Researcher: The target is a YlxR domain-containing protein from Bacillota: MKNFPKETRTCIACKSKKDKNDCIRIAKLNNGEIYVDEESKLGGRGVYICQENTCIKKVISKNLLNKSFKINVKKDIYDHISERIQ

The starting nanobody, numbered sequentially along the chain: QVQLQESGGGLVQAGGSLRLSCAASGRTDGIYIMGWYRQAPGKERELVATIIRDGYKNYADSVRGRFTIARDNAKNTVYLQMNSLNPEDTAVYYCNALVLLAGGRGYEHYWGQGTQVTVSS

Predicted structure:
């Protein structure tokens, strides 16, 4: 059991498996609101983006959160993610 | 548990401004997101603006550019500056706090009693 990588997640941009703690988590709350889950405490459905600039830029430029959550994600969320670009 | 007290509502003419305040009291350490929702007669409650503990702000499209949310974490108070008001902004405005639950993943919402905003033409 401890030998399985239970704390990995697939990045929605590059499709590579990454350590969960190396990713940005975006959470969809029960009321449908979407937030960057900085503290990883919101629970619910989430998607992950690795912290590589190319992945972050791809998520923003191709609106990948809209596709992942199947809704029109507010610009505010994409703006929030963009602050992670170095 | 968290108690929320709104103030600042009232009657204003179209094109005018109002500033709403919401003070949180009680067990405020877990407050992560604060914000404003509104409900007009016969309509569902809708998000107006929210602000995360780190200061990041979110707005409904209908108010972006006209309303500004701000948060004073030291006082556990959130403000909504409403400019360029029009009659479609008439509603009861509710303060909301999203409070993180201890020991696990999850949250609870707490609501204020609401404050009436009426915009006359």
């Amino acid at each position: 059991m401890k030998n399985f990588p239970k704390e990995t997640r697939t990045c929605i941009a590059c499709k590579s498996k990454k350590d969960k703690n190396d990713c940005i988590r975006i959470a969809k709350l029960n009321n449908g609101e979407i937030y960057v889950d900085e503290e990883s405490k919101l629970g619910g459905r989430g998607v992950y983006i690795c912290q590589e600039n190319t992945c972050i830029k791809k998520v923003i430029s191709k609106n990948l959160l809209n596709k992942s959550f199947k809704i029109n994600v507010k610009k505010d969320i994409y703006d929030h993610i963009s602050e992670r670009i170095q | 548990q968290v108690q929320l007290q709104e103030s600042g509502g009232g009657l204003v003419q179209a094109g005018g401004s109002l500033r709403l305040s919401c003070a949180a009291s009680g067990r405020t350490d877990g407050i992560y997101i604060m914000g404003w929702y509104r409900q007009a007669p016969g309509k569902e409650r809708e998000l107006v603006a929210t602000i995360i503990r780190d200061g990041y702000k979110n707005y409904a499209d209908s108010v972006r550019g006209r309303f500004t949310i701000a948060r004073d974490n030291a006082k556990n108070t959130v403000y909504l500056q409403m400019n360029s008001l029009n009659p479609e902004d008439t509603a009861v405005y509710y303060c909301n706090a999203l409070v993180l639950l201890a020991g696990g993943r999850g949250y609870e919402h707490y609501w204020g009693q609401g404050t009436q905003v009426t915009v006359s033409s």

Modeller: All structures and binding outcomes here are computed, not measured.

Researcher: The first step is N58->E + L100->I in the binder, where N58 rests on target D76 and L100 on target K41. Worth it?

Modeller: Probably not; binding is predicted to fall sharply. No reliable pose emerges. Glutamate beside the acidic D76 may be repelled, though either substitution could be responsible.

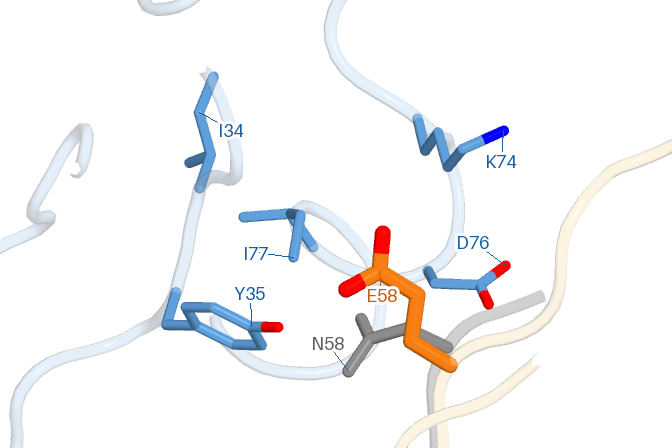
N58->E near target Y35, D76 and I77, with the old side chain gray, the new one orange and target residues blue. Throughout, dashed lines are the polar contacts of just the one model drawn; some don't hold up in repeat predictions, and the text doesn't count them.

Researcher: Binder I52 touches target Y35. Does I52->Y + L100->M undermine the parent sequence?

Modeller: Yes, predicted binding drops. Y52 reaches target V36 and H80, and M100 adds target L42, but binder Y37 loses target E33. The bulkier ring may gain its contacts at the expense of existing ones.

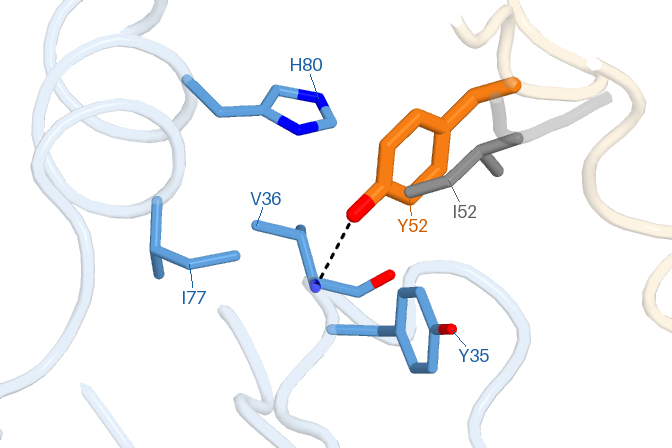
I52->Y with target Y35, V36 and H80.

Researcher: Good or bad for binding: I52->L + N58->L, at the positions touching target Y35 and D76?

Modeller: Good, by prediction, and this becomes the parent sequence. L52 keeps Y35, while L58 spreads across target Y35, D76 and I77. Leucine plausibly suits that partly nonpolar patch better than asparagine, though the two substitutions aren't separated.

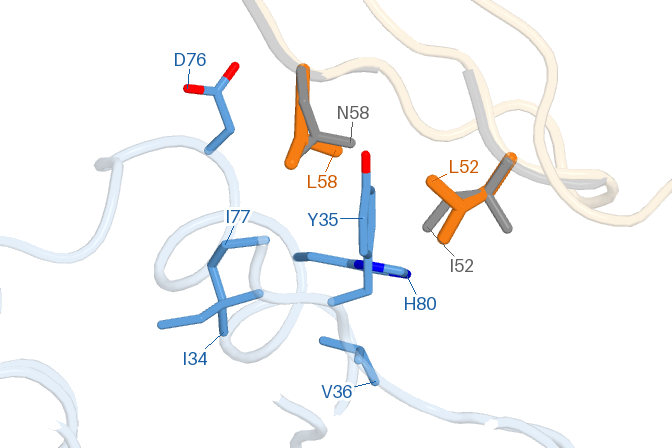
N58->L and I52->L with target Y35, D76 and I77.

Researcher: Binder Y56 lies against target D76, H80 and E83, next to the new L58. Is Y56->D + L58->K worthwhile?

Modeller: Probably not; weaker binding is expected. The binder docks differently, and neither new residue holds a steady contact. Two charges probably cannot replace the packing of a ring and a leucine.

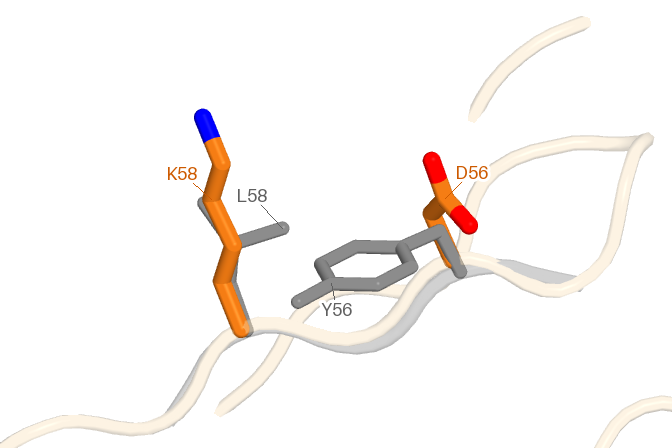
Y56->D and L58->K, with the old binder superposed on the new pose.

Researcher: Binder Y59 hydrogen-bonds to target D76 through its backbone, and G106 grazes target K41. Does Y59->R + G106->V set the design back?

Modeller: Yes, badly, in the prediction. R59 keeps that bond and adds a salt bridge to D76, but V106 has no stable contact and binder Y56 loses target E83. The CDR3 loop may need glycine's flexibility, or CDR2 the tyrosine's support.

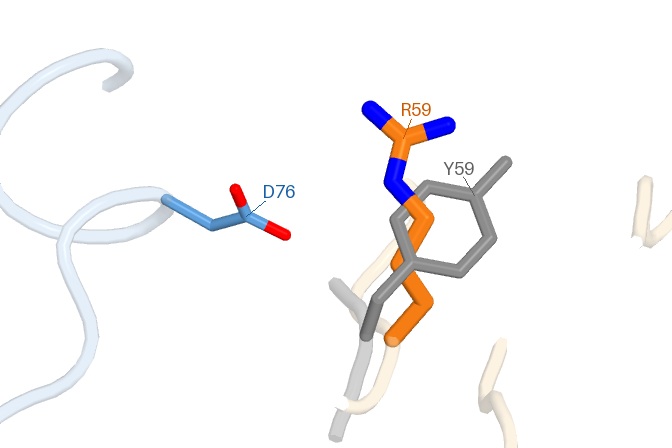
Y59->R with target D76.

Researcher: Binder G30 has no steady target contact, and K57 only brushes target D76. Is G30->S + K57->P good or bad?

Modeller: Good; binding is predicted to improve, and both are carried forward. Their own contacts are unchanged, but binder Y32 gains hydrogen bonds to target D37 and the E39 backbone. Removing a glycine and adding a proline may steady the loops.

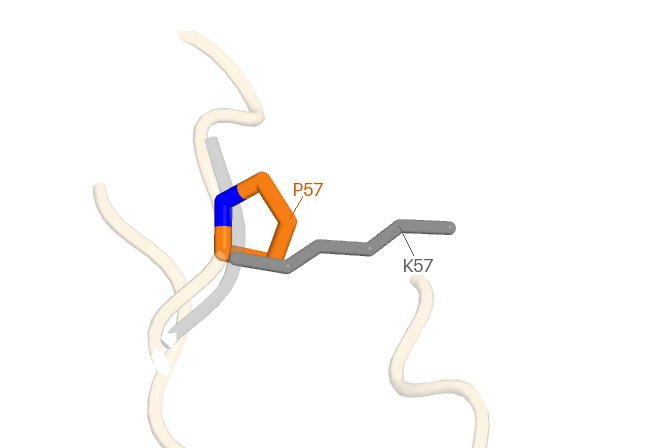
K57->P, with no target residue near enough to draw.

Researcher: Binder L58 now covers target Y35, K74, D76 and I77. Y107 sits on target L29 and L42 and bonds to the N30 backbone. Is L58->K + Y107->M worth making?

Modeller: Probably not; a large loss is predicted. K58 bonds to the target's I34 backbone but leaves K74 and I77, and M107 keeps only L42. New polar contacts apparently don't repay the packing lost at both sites.

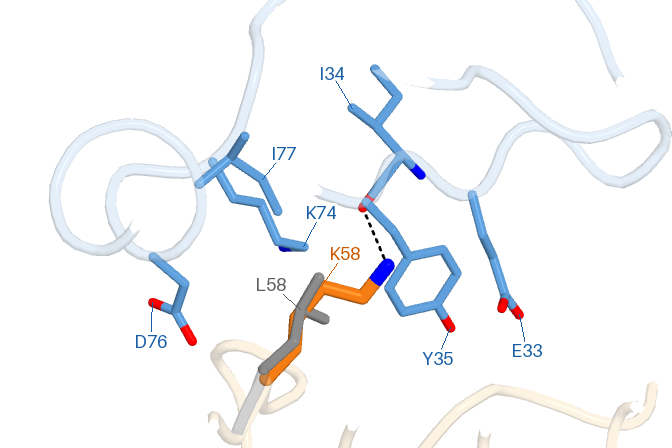
L58->K with target I34, Y35, D76 and I77.

Researcher: Binder D54 is close to the like-charged target E38, and Y56 touches target H80 and E83. Does D54->S + Y56->F undermine the parent sequence?

Modeller: No, it is predicted to build on it, and becomes the new parent. S54 hydrogen-bonds to E38, and F56 lies along target D79, H80 and E83. Relieving repulsion while keeping the ring is a likely reason, with the credit undivided.

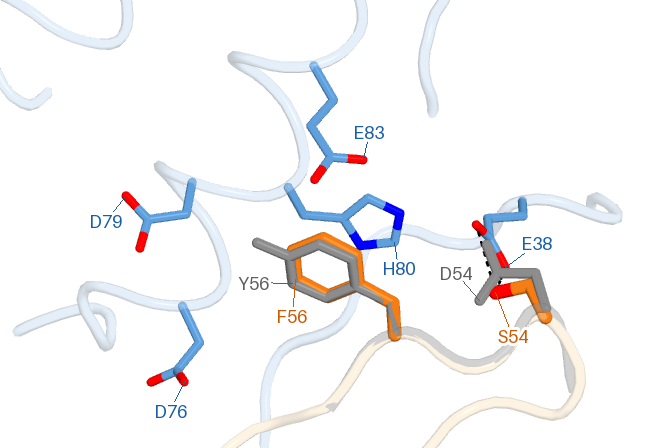
Y56->F and D54->S with target E38, D79, H80 and E83.

Researcher: Binder Y32 bonds to target D37 and the E38 and E39 backbone, and leans on E39 and L42. P57 skims target D76. Good or bad: Y32->R + P57->T?

Modeller: Very bad, as modelled, with no dependable pose. Arginine complements this acidic loop in charge, but may not reproduce tyrosine's fit. Losing the proline could matter too.

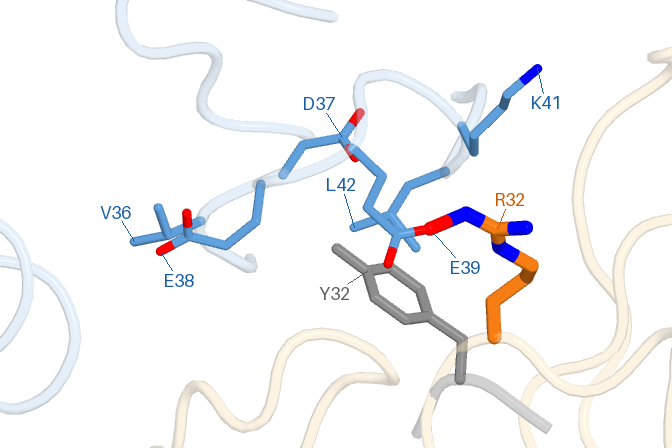
Y32->R with target D37, E38, E39 and L42.

Researcher: What about I33->L + Y59->H? Binder I33 rests on target Y35, and Y59 has its backbone bond to target D76.

Modeller: Binding is predicted to fall steeply. L33 keeps Y35, but the pose shifts, H59 loses D76, and binder Y37 and L47 leave target E33. Either side chain may help align the binder's face.

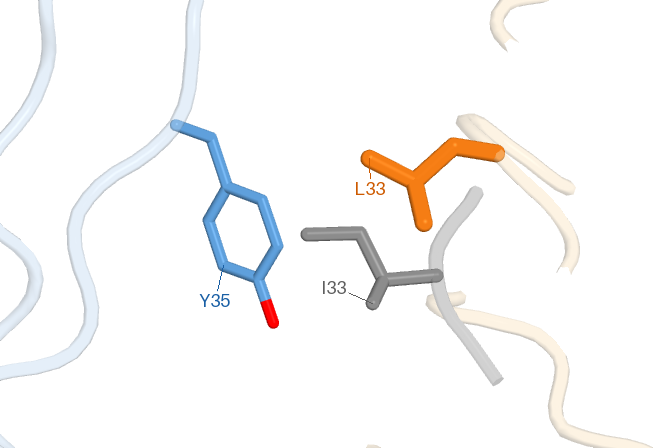
I33->L with target Y35.

Researcher: Binder T50 both contacts and hydrogen-bonds to target Y35, while G106 is at the edge of target K41. Does T50->F + G106->V hurt?

Modeller: Yes, severely, by prediction, and the pose is uncertain. Phenylalanine cannot make threonine's hydrogen bond and may crowd Y35. Valine at 106 also featured in an earlier loss, so the blame is unclear.

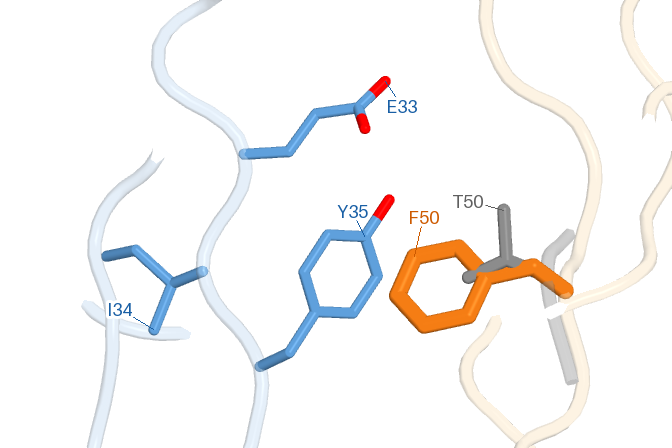
T50->F with target E33, I34 and Y35.

Researcher: Is P57->Y + L58->F good or bad, with P57 just reaching target D76 and L58 on its patch around target Y35?

Modeller: Bad; the predicted loss is large. Y57 gains nothing, F58 gives up target Y35 and K74, and binder F56 loses target D79. The flat ring may fit poorly, or the loop may miss its proline.

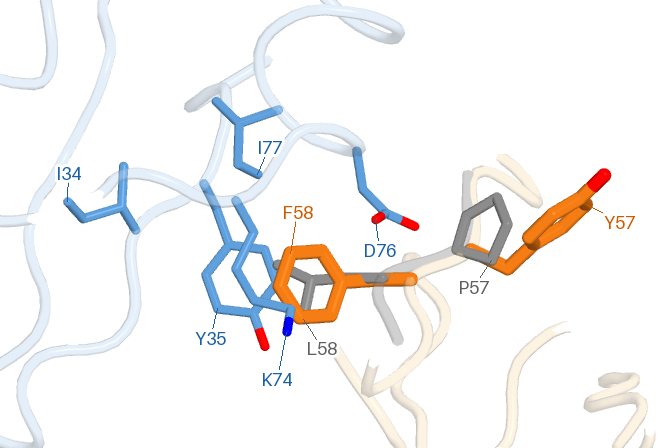
L58->F and P57->Y with target Y35, D76 and I77.

Researcher: Binder S30 has no lasting target contact. Would S30->N + L58->Y, on that same patch, be worth it?

Modeller: Not for binding; little change is expected, so the parent sequence stays. Y58 retains target Y35, D76 and I77 and hydrogen-bonds to H80 and the V36 backbone. A ring can evidently fit here, perhaps because its hydroxyl anchors it.

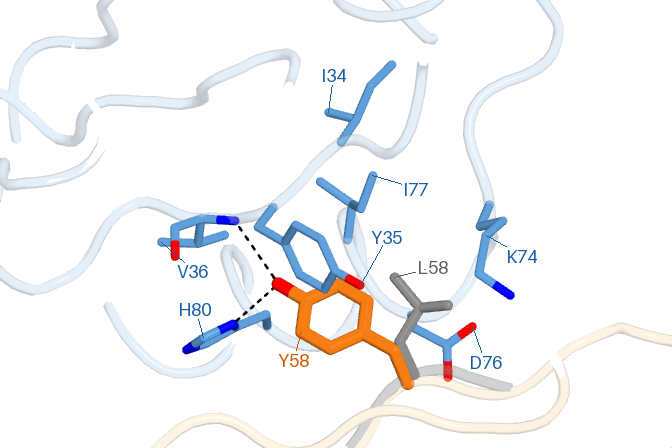
L58->Y with target Y35, V36, I77 and H80.

Researcher: Binder Y32 holds the target loop around E39, and F56 the helix around target H80. Does Y32->R + F56->L undermine that?

Modeller: Yes, predicted binding falls far, and no trustworthy pose remains. Both steps with R32 end this way, which suggests the tyrosine matters, although leucine may also cover the helix less well.

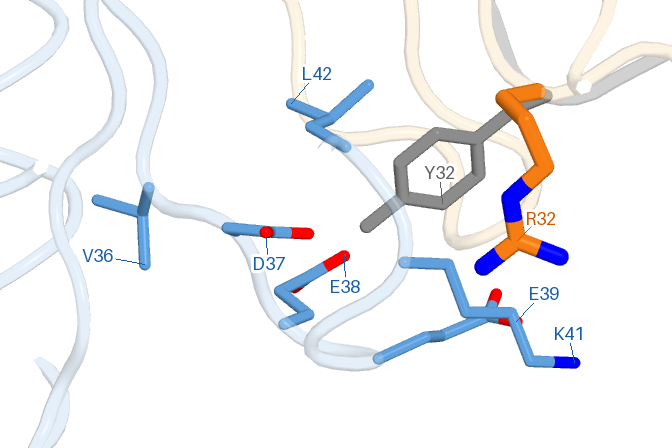
Y32->R superposed on the earlier pose, with target D37, E38, E39 and L42.

Researcher: Good or bad: F56->D + G104->S? F56 is on target D79, H80 and E83, and G104 has no regular contact.

Modeller: Bad, in the prediction. The pose shifts, and D56 pairs with target R84 and H80 but sits near target E38 and E83. S104 adds no contact. Repulsion and lost ring packing probably outweigh the salt bridge.

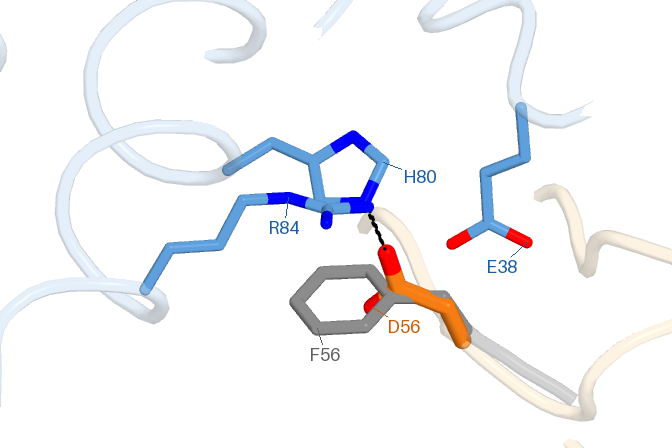
F56->D with target E38, H80 and R84, the old binder superposed on the new pose.

Researcher: With binder L58 on the target's Y35 patch and L100 against target K41, is L58->F + L100->Q worthwhile?

Modeller: Probably not; much weaker binding is predicted, without a credible pose. F58 is again part of a loss, and polar glutamine may lie less well along lysine's carbon chain.

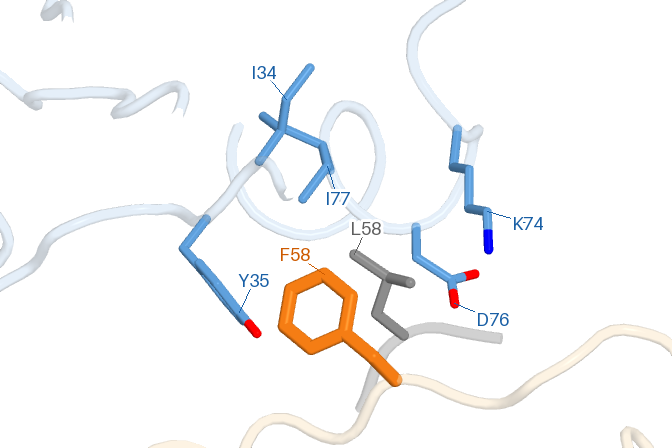
L58->F with target Y35, K74, D76 and I77.

Researcher: Binder I33 meets target Y35, and Y107 meets target L29, N30 and L42. Does I33->T + Y107->A weaken the parent sequence?

Modeller: Yes, greatly, as computed. T33 stays on Y35, but A107 scarcely reaches L42, and binder Y32 loses its bonds to target D37 and E39. Alanine is probably too small to bridge the two leucines.

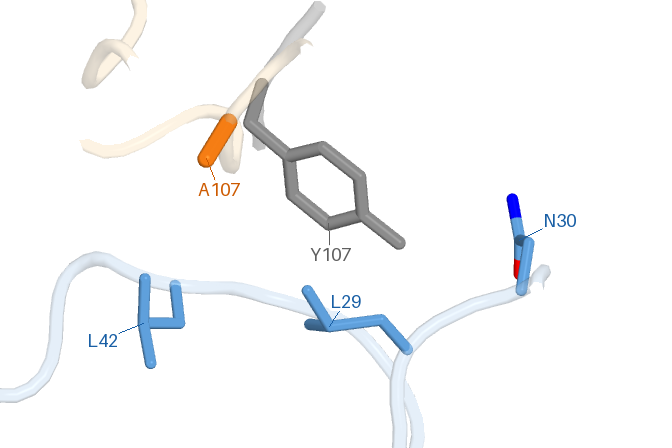
Y107->A with target L29, N30 and L42.

Researcher: Is F56->N + L58->W good or bad, replacing the ring on target H80 and the leucine on target Y35?

Modeller: Bad, by a wide predicted margin. N56 bonds to target E38 but leaves the helix. W58 moves off Y35 toward target H80, and binder T50 loses its bond to Y35. Tryptophan may be too bulky, and asparagine too small.

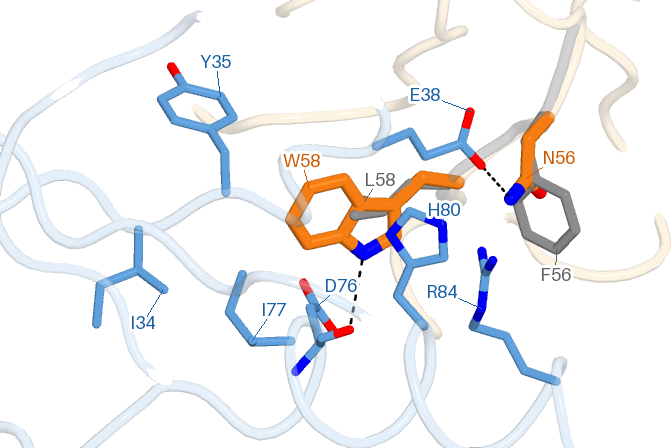
L58->W and F56->N with target Y35, E38, D76 and H80, the old binder superposed on the new pose.

Researcher: Which design is best overall?

Modeller: The one carrying G30->S + I52->L + D54->S + Y56->F + K57->P + N58->L. It has a confidently modelled interface and is predicted to bind far better than the start: QVQLQESGGGLVQAGGSLRLSCAASGRTDSIYIMGWYRQAPGKERELVATILRSGFPLYADSVRGRFTIARDNAKNTVYLQMNSLNPEDTAVYYCNALVLLAGGRGYEHYWGQGTQVTVSS

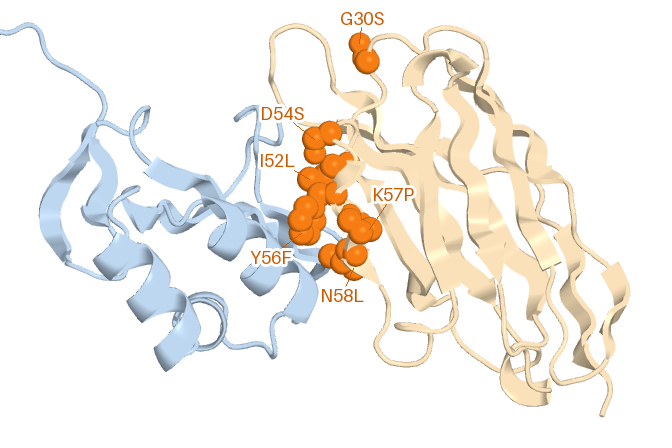
The final complex, with the target pale blue, the binder pale orange and side chains that differ from the start as orange spheres.

Researcher: What does this target want from a binder?

Modeller: The predictions favor close packing around target Y35, from binder I33, a small hydrogen-bonding T50, and L58, where tyrosine is also tolerated. They favor an aromatic ring at binder 56 against target H80, and tyrosines at 32, on the acidic loop, and 107, across target L29 and L42. Neutral S54 suits target E38, with L52 alongside. The best design also keeps binder R53 and R64 paired with target E39 and D76, Y37 and L47 on target E33, and L100 on target K41, with P57, Y59 and G106 possibly supporting loop shape.

Since substitutions come in pairs, individual effects remain inferences. Still, the predictions disfavor acids near the target's acidic residues, phenylalanine or tryptophan at binder 58, valine at 106, and trading well-packed side chains for charged ones, even when a new salt bridge forms.